An aspartate set in a short, acidic loop marked the site on the Rieske domain-containing protein, a bacterial target against which an antibody Fv was modified step by step. All structures and binding outcomes described here were computed, and none was measured in an experiment.

The target sequence was: MSAFVKAARVAELAPGTMKQVAIGPRRVLLANVGGQFFAVDDTCTHEDASLSRGVLRGEWVKCPLHGSRFNVRTGEVVEDPASETLATYPVRIEGDEVWIGTPS

The starting heavy and light chains were: VH: EVQLVQSGAEVKKPGESLKISCKGSGYSFTSSLIGWVRQMPGKGLEWMGIISLSDSETRYSPSFQGQVTISADKSISTAYLQWSSLKASDTAMYYCARRGGETNYGWNLAYWGQGTLVTVSS VL: QSVLTQPPSVSGAPGQRVTISCTGSSSNIGAGNVVHWYQQLPGTAPKLLIYGNNNRPSGVPDRFSGSKSGTSASLAITGLQSEDEADYYCQSWDGSSSASVFGGGTKLTVL

Here is the predicted structure of the unmutated complex.
Amino acid sequence: MSAFVKAARVAELAPGTMKQVAIGPRRVLLANVGGQFFAVDDTCTHEDASLSRGVLRGEWVKCPLHGSRFNVRTGEVVEDPASETLATYPVRIEGDEVWIGTPS
Amino acid sequence: EVQLVQSGAEVKKPGESLKISCKGSGYSFTSSLIGWVRQMPGKGLEWMGIISLSDSETRYSPSFQGQVTISADKSISTAYLQWSSLKASDTAMYYCARRGGETNYGWNLAYWGQGTLVTVSS
Amino acid sequence: QSVLTQPPSVSGAPGQRVTISCTGSSSNIGAGNVVHWYQQLPGTAPKLLIYGNNNRPSGVPDRFSGSKSGTSASLAITGLQSEDEADYYCQSWDGSSSASVFGGGTKLTVL
């Protein structure tokens, strides 16, 4: 079961941009991919770098430290050295607010 | 049911000011994303800008930046479109629209007001 | 000239299939930005017809469908009916203007 919390406003993120948001103790990367919002863990699974400080191109985020790339839709690794997937979080939009679900 | 009810038609002269309204009803949310759309007689739709009711943050199309003011009074769930000095070229139908649906898409306009016809002539 | 280009008109006979194109550029559809479609029946406000390229809101018949490829999007209408006679608009985010934009609109005539 996911408990949803308000994480951002829709207008804060234009298509093609991302930001880090805090959901309780979790750091989560929120990305606007062409008008669709996705949320994954912000911490790169290779060496704990912040993915939101990297580069977003299409559905892919590139870690700023060693260049691992992940698909923000699925959390899957698309370029090493990372080998573990990112956790993904469901996203709902209500009105002008972006809500992110967390494990209960 | 989500409804957007706009203020009535306006007949104005060039140089006059005008403020038209878009009142939402049937929602209990603390926020809305409201857009304004112009349609000149016989022409297509033009995106003018949006306002986030939760913080009154606005974004304008470059064509309308500085030409109109979008504002809101969230205590009465109302967005506004305002001109300080109307021109004949402002003659058009003006729609408000609200983002909608519980999806992860942020920019779709799912609910539309009935439109406000503004006529500016000498 | 609209940033998103649509044919000014299309026509078809009842029961036929028609398509309406929406051609953009690398700053909008070509950047991977989704396309929404609106139907405007004569004398009425627009109505959301397709969102996120190919999703139908509740109440929209499955004879309406959307697709996107490269810098263009397409709305397809199968089993054309007289009540489909309307103006159709595409919409997408345009990164170069940092704004949303509509296409110029397409009048569909049912013969």

Numbering ran sequentially along each chain. At the start, that aspartate, target D96, accepted hydrogen bonds from heavy S52, S54 and the backbone of heavy L53, while heavy D55 formed a salt bridge with target R9. Heavy CDR-H3 reached target G35, Q36, F37 and I93, and the light chain met target A14, P15 and G34.

The first step combined heavy S52A, heavy W107F and light W93Y. The serine had bonded to target D96, the heavy tryptophan had grazed the surface around target V10, and the light tryptophan had rested on target A14 and P15. The predicted hold on the target became far looser. The variant could not be placed reliably, and no single replacement could be blamed.

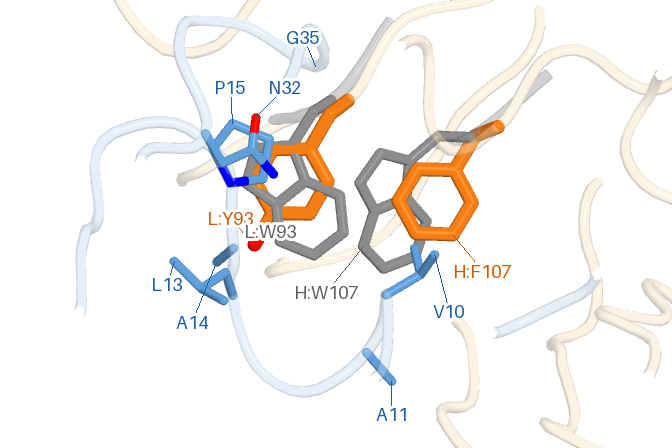
Heavy W107F and light W93Y are shown near target V10, A14 and P15, with old side chains gray, new ones orange and target residues blue. Dashes in these pictures mark polar contacts in a single prediction; some don't hold up in repeat predictions, and the text doesn't count them.

Heavy E102D next shortened a CDR-H3 glutamate that lay near the like charge of target E94. Relative to the starting design, the modelled association was essentially unaltered, and the replacement was not kept. The aspartate only brushed target I93 and E94, and any relief of repulsion may have been offset by hydrogen bonds lost at heavy T103 and N104.

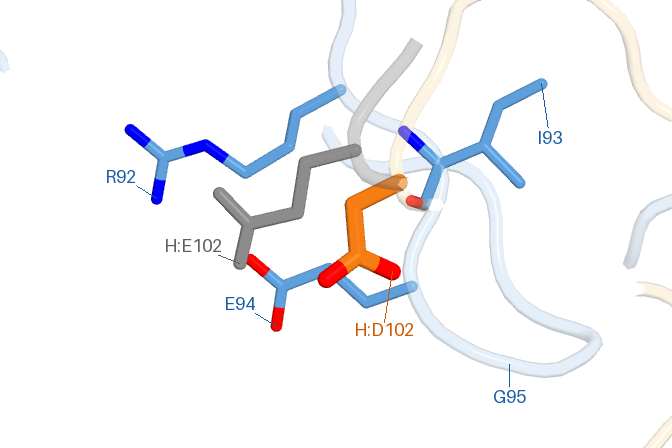
Heavy E102D is shown beside target I93 and E94.

The third step joined heavy F29I to light G32D and N33A. The phenylalanine had made no lasting contact, while the glycine had skimmed target G34 and the asparagine had packed against it. The combination likely left complex formation unaffected and was set aside. Light D32 reached target G58 and the backbone of target E59, but the light chain lost packing at target G34 and A14, so gains and losses perhaps cancelled.

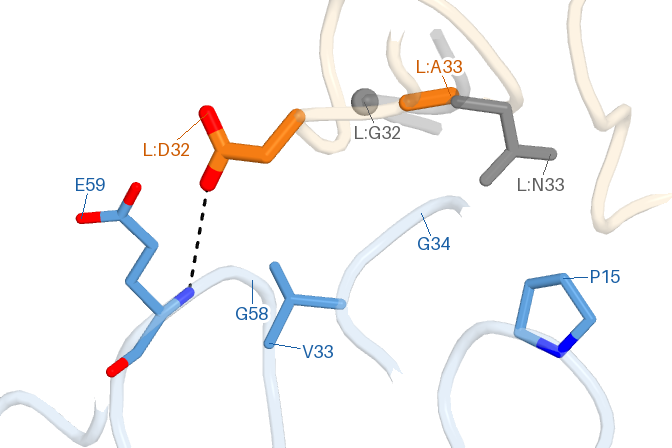
Light G32D and N33A are shown with target G34, G58 and E59.

Heavy E57Y, E102D and T103D followed. Heavy E57, in CDR-H2, had scarcely reached target R9, heavy E102 had sat near target E94, and heavy T103 had paired its backbone with that of target I93. The predicted hold was tighter, and this became the best design so far. The tyrosine lay across target R9, A11 and E12, while heavy I50 and W107 gained contacts nearby. Since the aspartates touched little, the broad aromatic ring was the likeliest contributor, although this step did not isolate it.

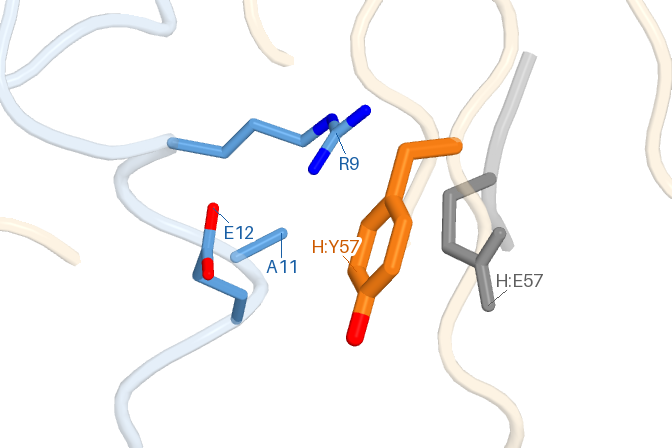
Heavy E57Y is shown with target R9, A11 and E12.

On that background, heavy R99D reversed the charge of a CDR-H3 residue that had leaned on target I93 and bonded to the backbone of target G95. The modelled association weakened. The aspartate found no steady partner, probably being too short and poorly matched to a loop bearing target E94 and D96.

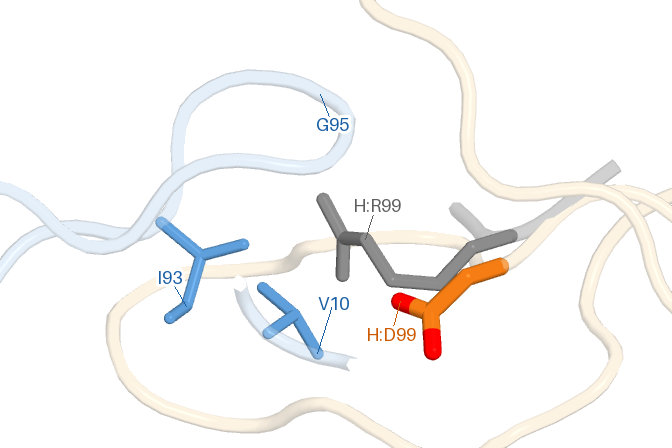
Heavy R99D is shown near target V10, I93 and G95.

Heavy R59E reversed a charge in CDR-H2, where the arginine had donated hydrogen bonds to the backbone of target A11 and E12. This likely disfavored complex formation. The glutamate merely grazed target A11, as might be expected of a carboxylate, which cannot donate hydrogen bonds to the carbonyls of a short helix.

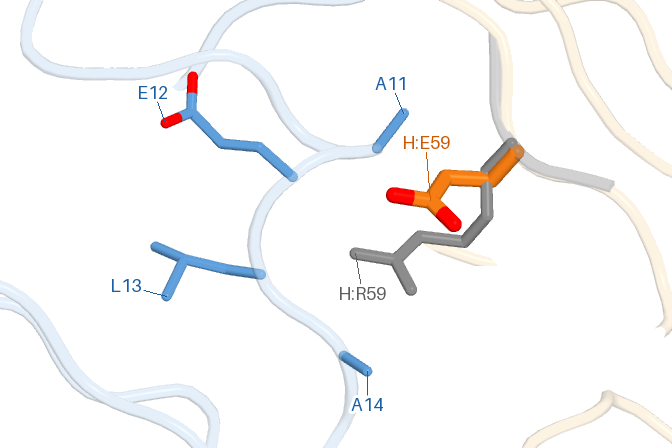
Heavy R59E is shown beside target A11 and E12.

The seventh step, heavy Y105L, replaced a CDR-H3 tyrosine resting against target Q36. The computed hold tightened, and the leucine was carried forward. It rested on the same glutamine, while heavy N104 and W107 gained packing on target I93 and V10, respectively, and heavy R99 and W107 lost hydrogen bonds. A smaller side chain may have let the loop settle differently, although the contacts gave no clear explanation.

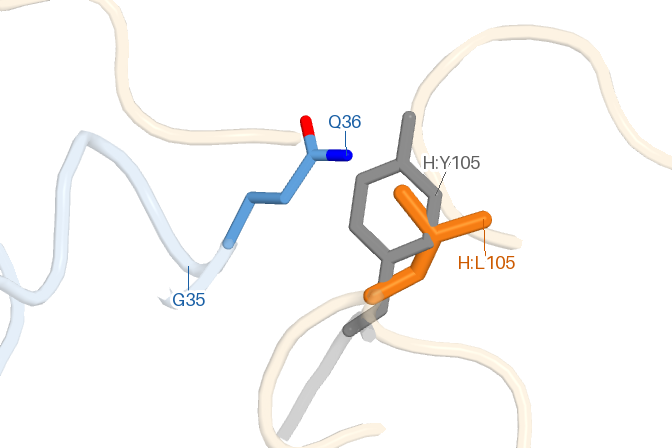
Heavy Y105L is shown with target G35 and Q36.

Heavy L33V and Y57R were then tried with light V34T. The leucine had touched target V10 and D96, the tyrosine had covered target R9, A11 and E12, and the valine had shared a backbone hydrogen bond with target G34. Relative to the best design so far, the predicted association weakened. The pose shifted, heavy V33 lost contact, heavy R57 retained only target A11, and light T34 lacked the backbone bond. Any of these losses could have contributed.

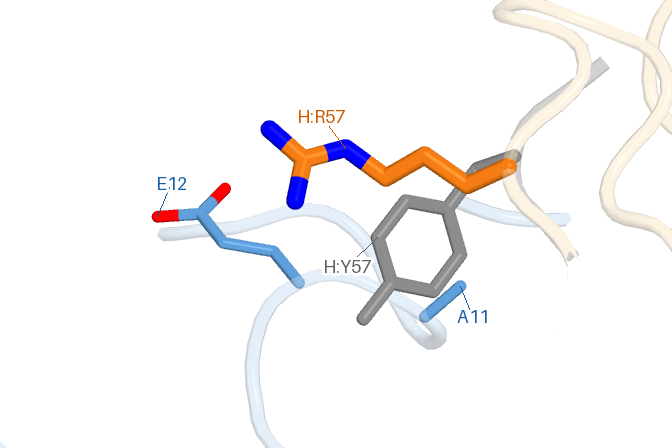
Heavy Y57R is shown near target A11 and E12, with the old binder laid onto the new pose.

Heavy Y57D changed only the tyrosine that spanned target R9, A11 and E12. The replacement likely disfavored complex formation by a wide margin. The aspartate made no lasting contact, and heavy I50, S52 and R59 also lost interactions, suggesting that the ring had steadied much of CDR-H2. A negative charge near target E12 may have added to the cost.

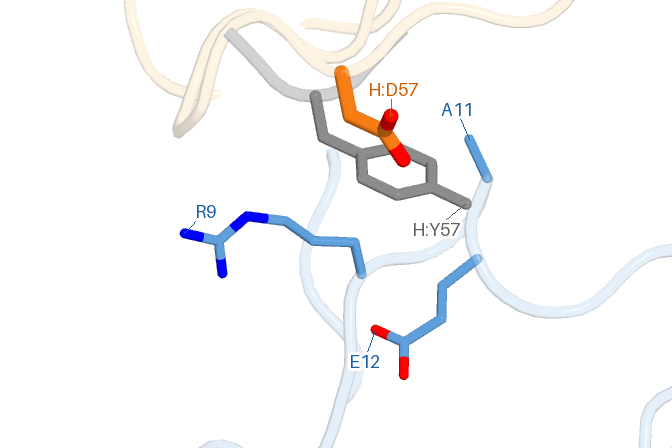
Heavy Y57D is shown with target R9, A11 and E12.

The tenth step was heavy R99I, at an arginine that by then only skirted target V10, I93 and G95. The predicted hold became looser. Isoleucine made no steady contact, and heavy N104 lost its packing against target Q36 and I93. Since both an acidic and a nonpolar substitute fared worse, the arginine plausibly supplied a useful positive charge or supported the shape of CDR-H3.

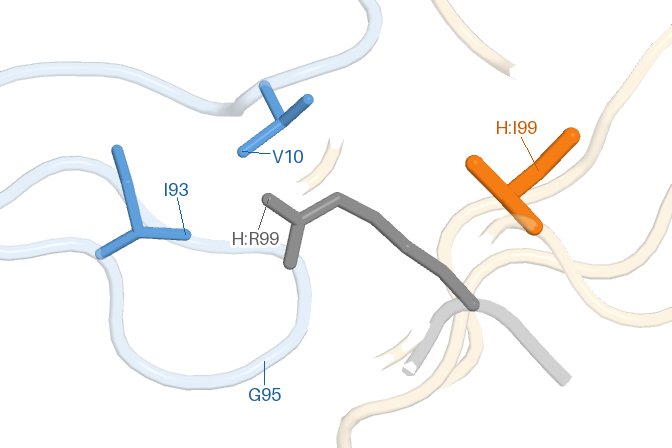
Heavy R99I is shown near target V10, I93 and G95.

Heavy L33F and Y57L were next combined with light N33H. The original heavy residues had covered target R9 through E12 and target D96, and the light asparagine had bordered target G34. The modelled association weakened greatly. No dependable pose emerged, so crowding by the new rings could not be distinguished from the cost of removing the tyrosine.

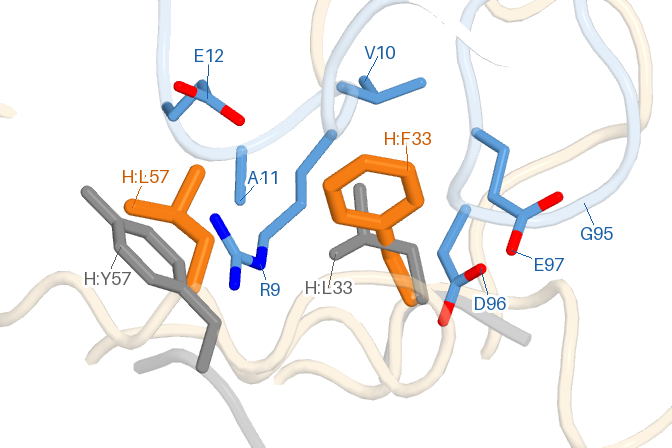
Heavy L33F and Y57L are shown near target R9, V10 and D96, with the variant laid onto the earlier pose.

The twelfth step introduced heavy Y57V, R99Y and W107E. The tyrosine had spanned target R9, A11 and E12, the arginine had lain loosely by target I93, and the tryptophan had covered target V10, A11 and A14. Together the replacements likely disfavored complex formation. Heavy V57 reached only target A11, heavy Y99 had no steady partner, and heavy E107 turned to target N32 and G35. Its hydrogen bond to the asparagine apparently did not repay the lost aromatic packing.

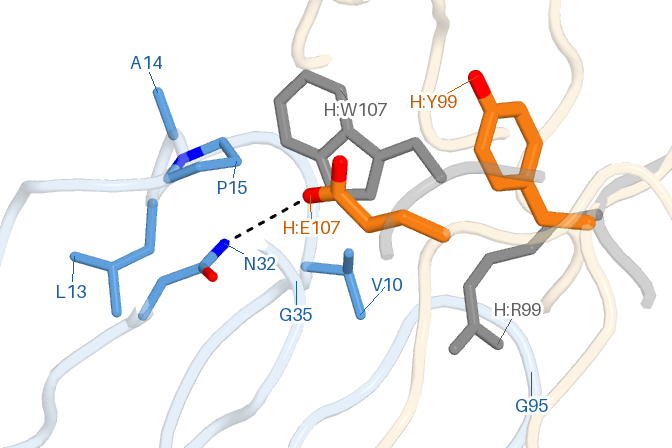
Heavy W107E and R99Y are shown with target V10, N32, G35 and G95.

Light V34I enlarged the CDR-L1 valine whose backbone bonded to target G34. The predicted hold grew tighter, giving a new best design so far. Isoleucine preserved that bond and also lay against target G34, G35 and Q36. Its extra carbon probably filled space over a loop left accessible by its glycines.

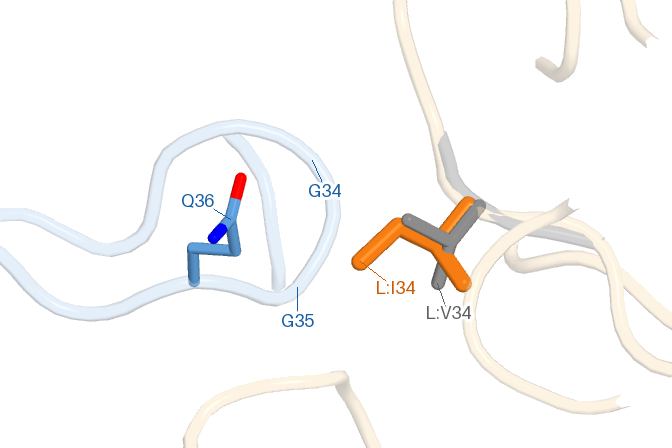
Light V34I is shown beside target G34, G35 and Q36.

Heavy W107I was then added with light G32D and W93L. The heavy tryptophan had covered target V10, A11 and A14, the glycine had brushed target G34, and the light tryptophan had met target A14 and P15. The computed association weakened sharply. Heavy I107 kept only target V10 and light L93 only target P15, while light D32 formed a salt bridge with target R73 but approached the like charge of target E59. Because the aspartate had been tolerated in an earlier combination, loss of the indole rings seemed the likelier cause.

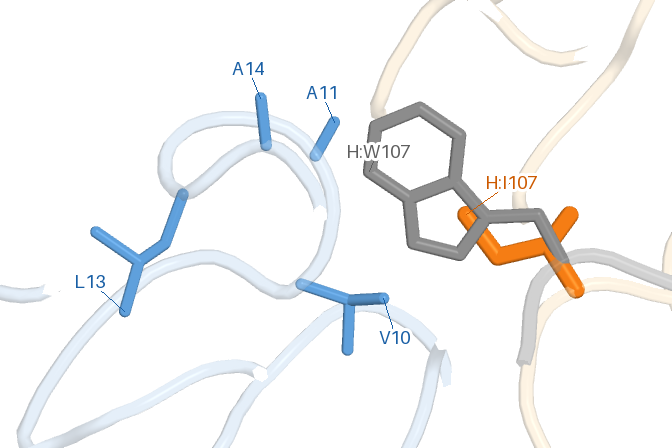
Heavy W107I is shown with target V10, A11, L13 and A14.

Heavy N104V replaced a CDR-H3 asparagine that sat among target Q36, F37 and I93 and bonded to the backbone of target F37. This likely disfavored complex formation strongly. Valine held none of those contacts, and light I34 lost its packing on target Q36. The position appeared to need an amide that could both fit and form a hydrogen bond.

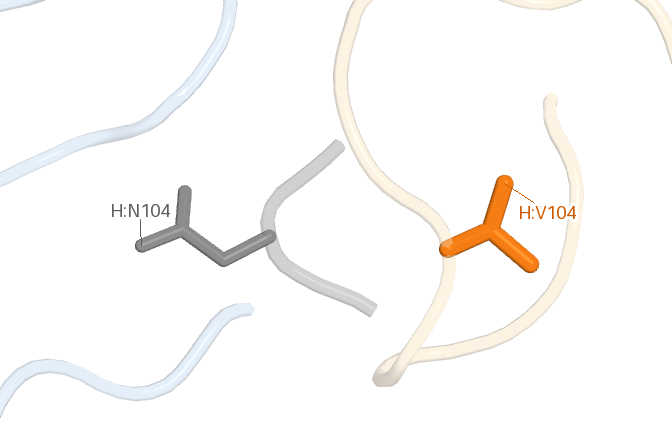
Heavy N104V is shown with the old binder laid onto the new pose and no target residue near enough to draw.

The best design overall carried heavy E57Y, E102D, T103D and Y105L with light V34I. It had a confidently modelled interface and was predicted to bind far better than the start.

Its sequences were: VH: EVQLVQSGAEVKKPGESLKISCKGSGYSFTSSLIGWVRQMPGKGLEWMGIISLSDSYTRYSPSFQGQVTISADKSISTAYLQWSSLKASDTAMYYCARRGGDDNLGWNLAYWGQGTLVTVSS VL: QSVLTQPPSVSGAPGQRVTISCTGSSSNIGAGNIVHWYQQLPGTAPKLLIYGNNNRPSGVPDRFSGSKSGTSASLAITGLQSEDEADYYCQSWDGSSSASVFGGGTKLTVL

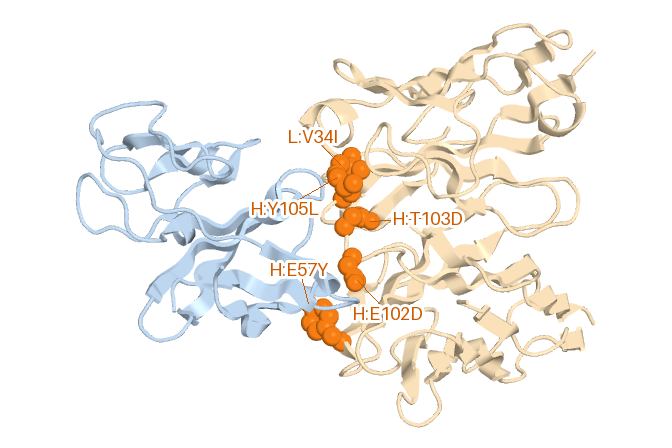
The final complex is shown with the target pale blue, the binder pale orange and the side chains that differ from the start as orange spheres.

Taken together, the predictions favored broad aromatic side chains over target R9 through P15: tyrosine at heavy 57 and, on evidence from combined replacements only, tryptophan at heavy 107 and light 93. They favored hydrogen bonds to the target backbone from heavy R59 and N104, arginine at heavy 99, and aliphatic packing by heavy L105 and light I34 along target G34 through Q36. The best design also retained heavy S52 through S54 around target D96 and the salt bridge from heavy D55 to target R9, although neither feature was tested alone. The predictions disfavored acidic residues at heavy 57, 59 and 99, branched nonpolar substitutes at heavy 99 and 104, and combinations that shrank the interface tryptophans.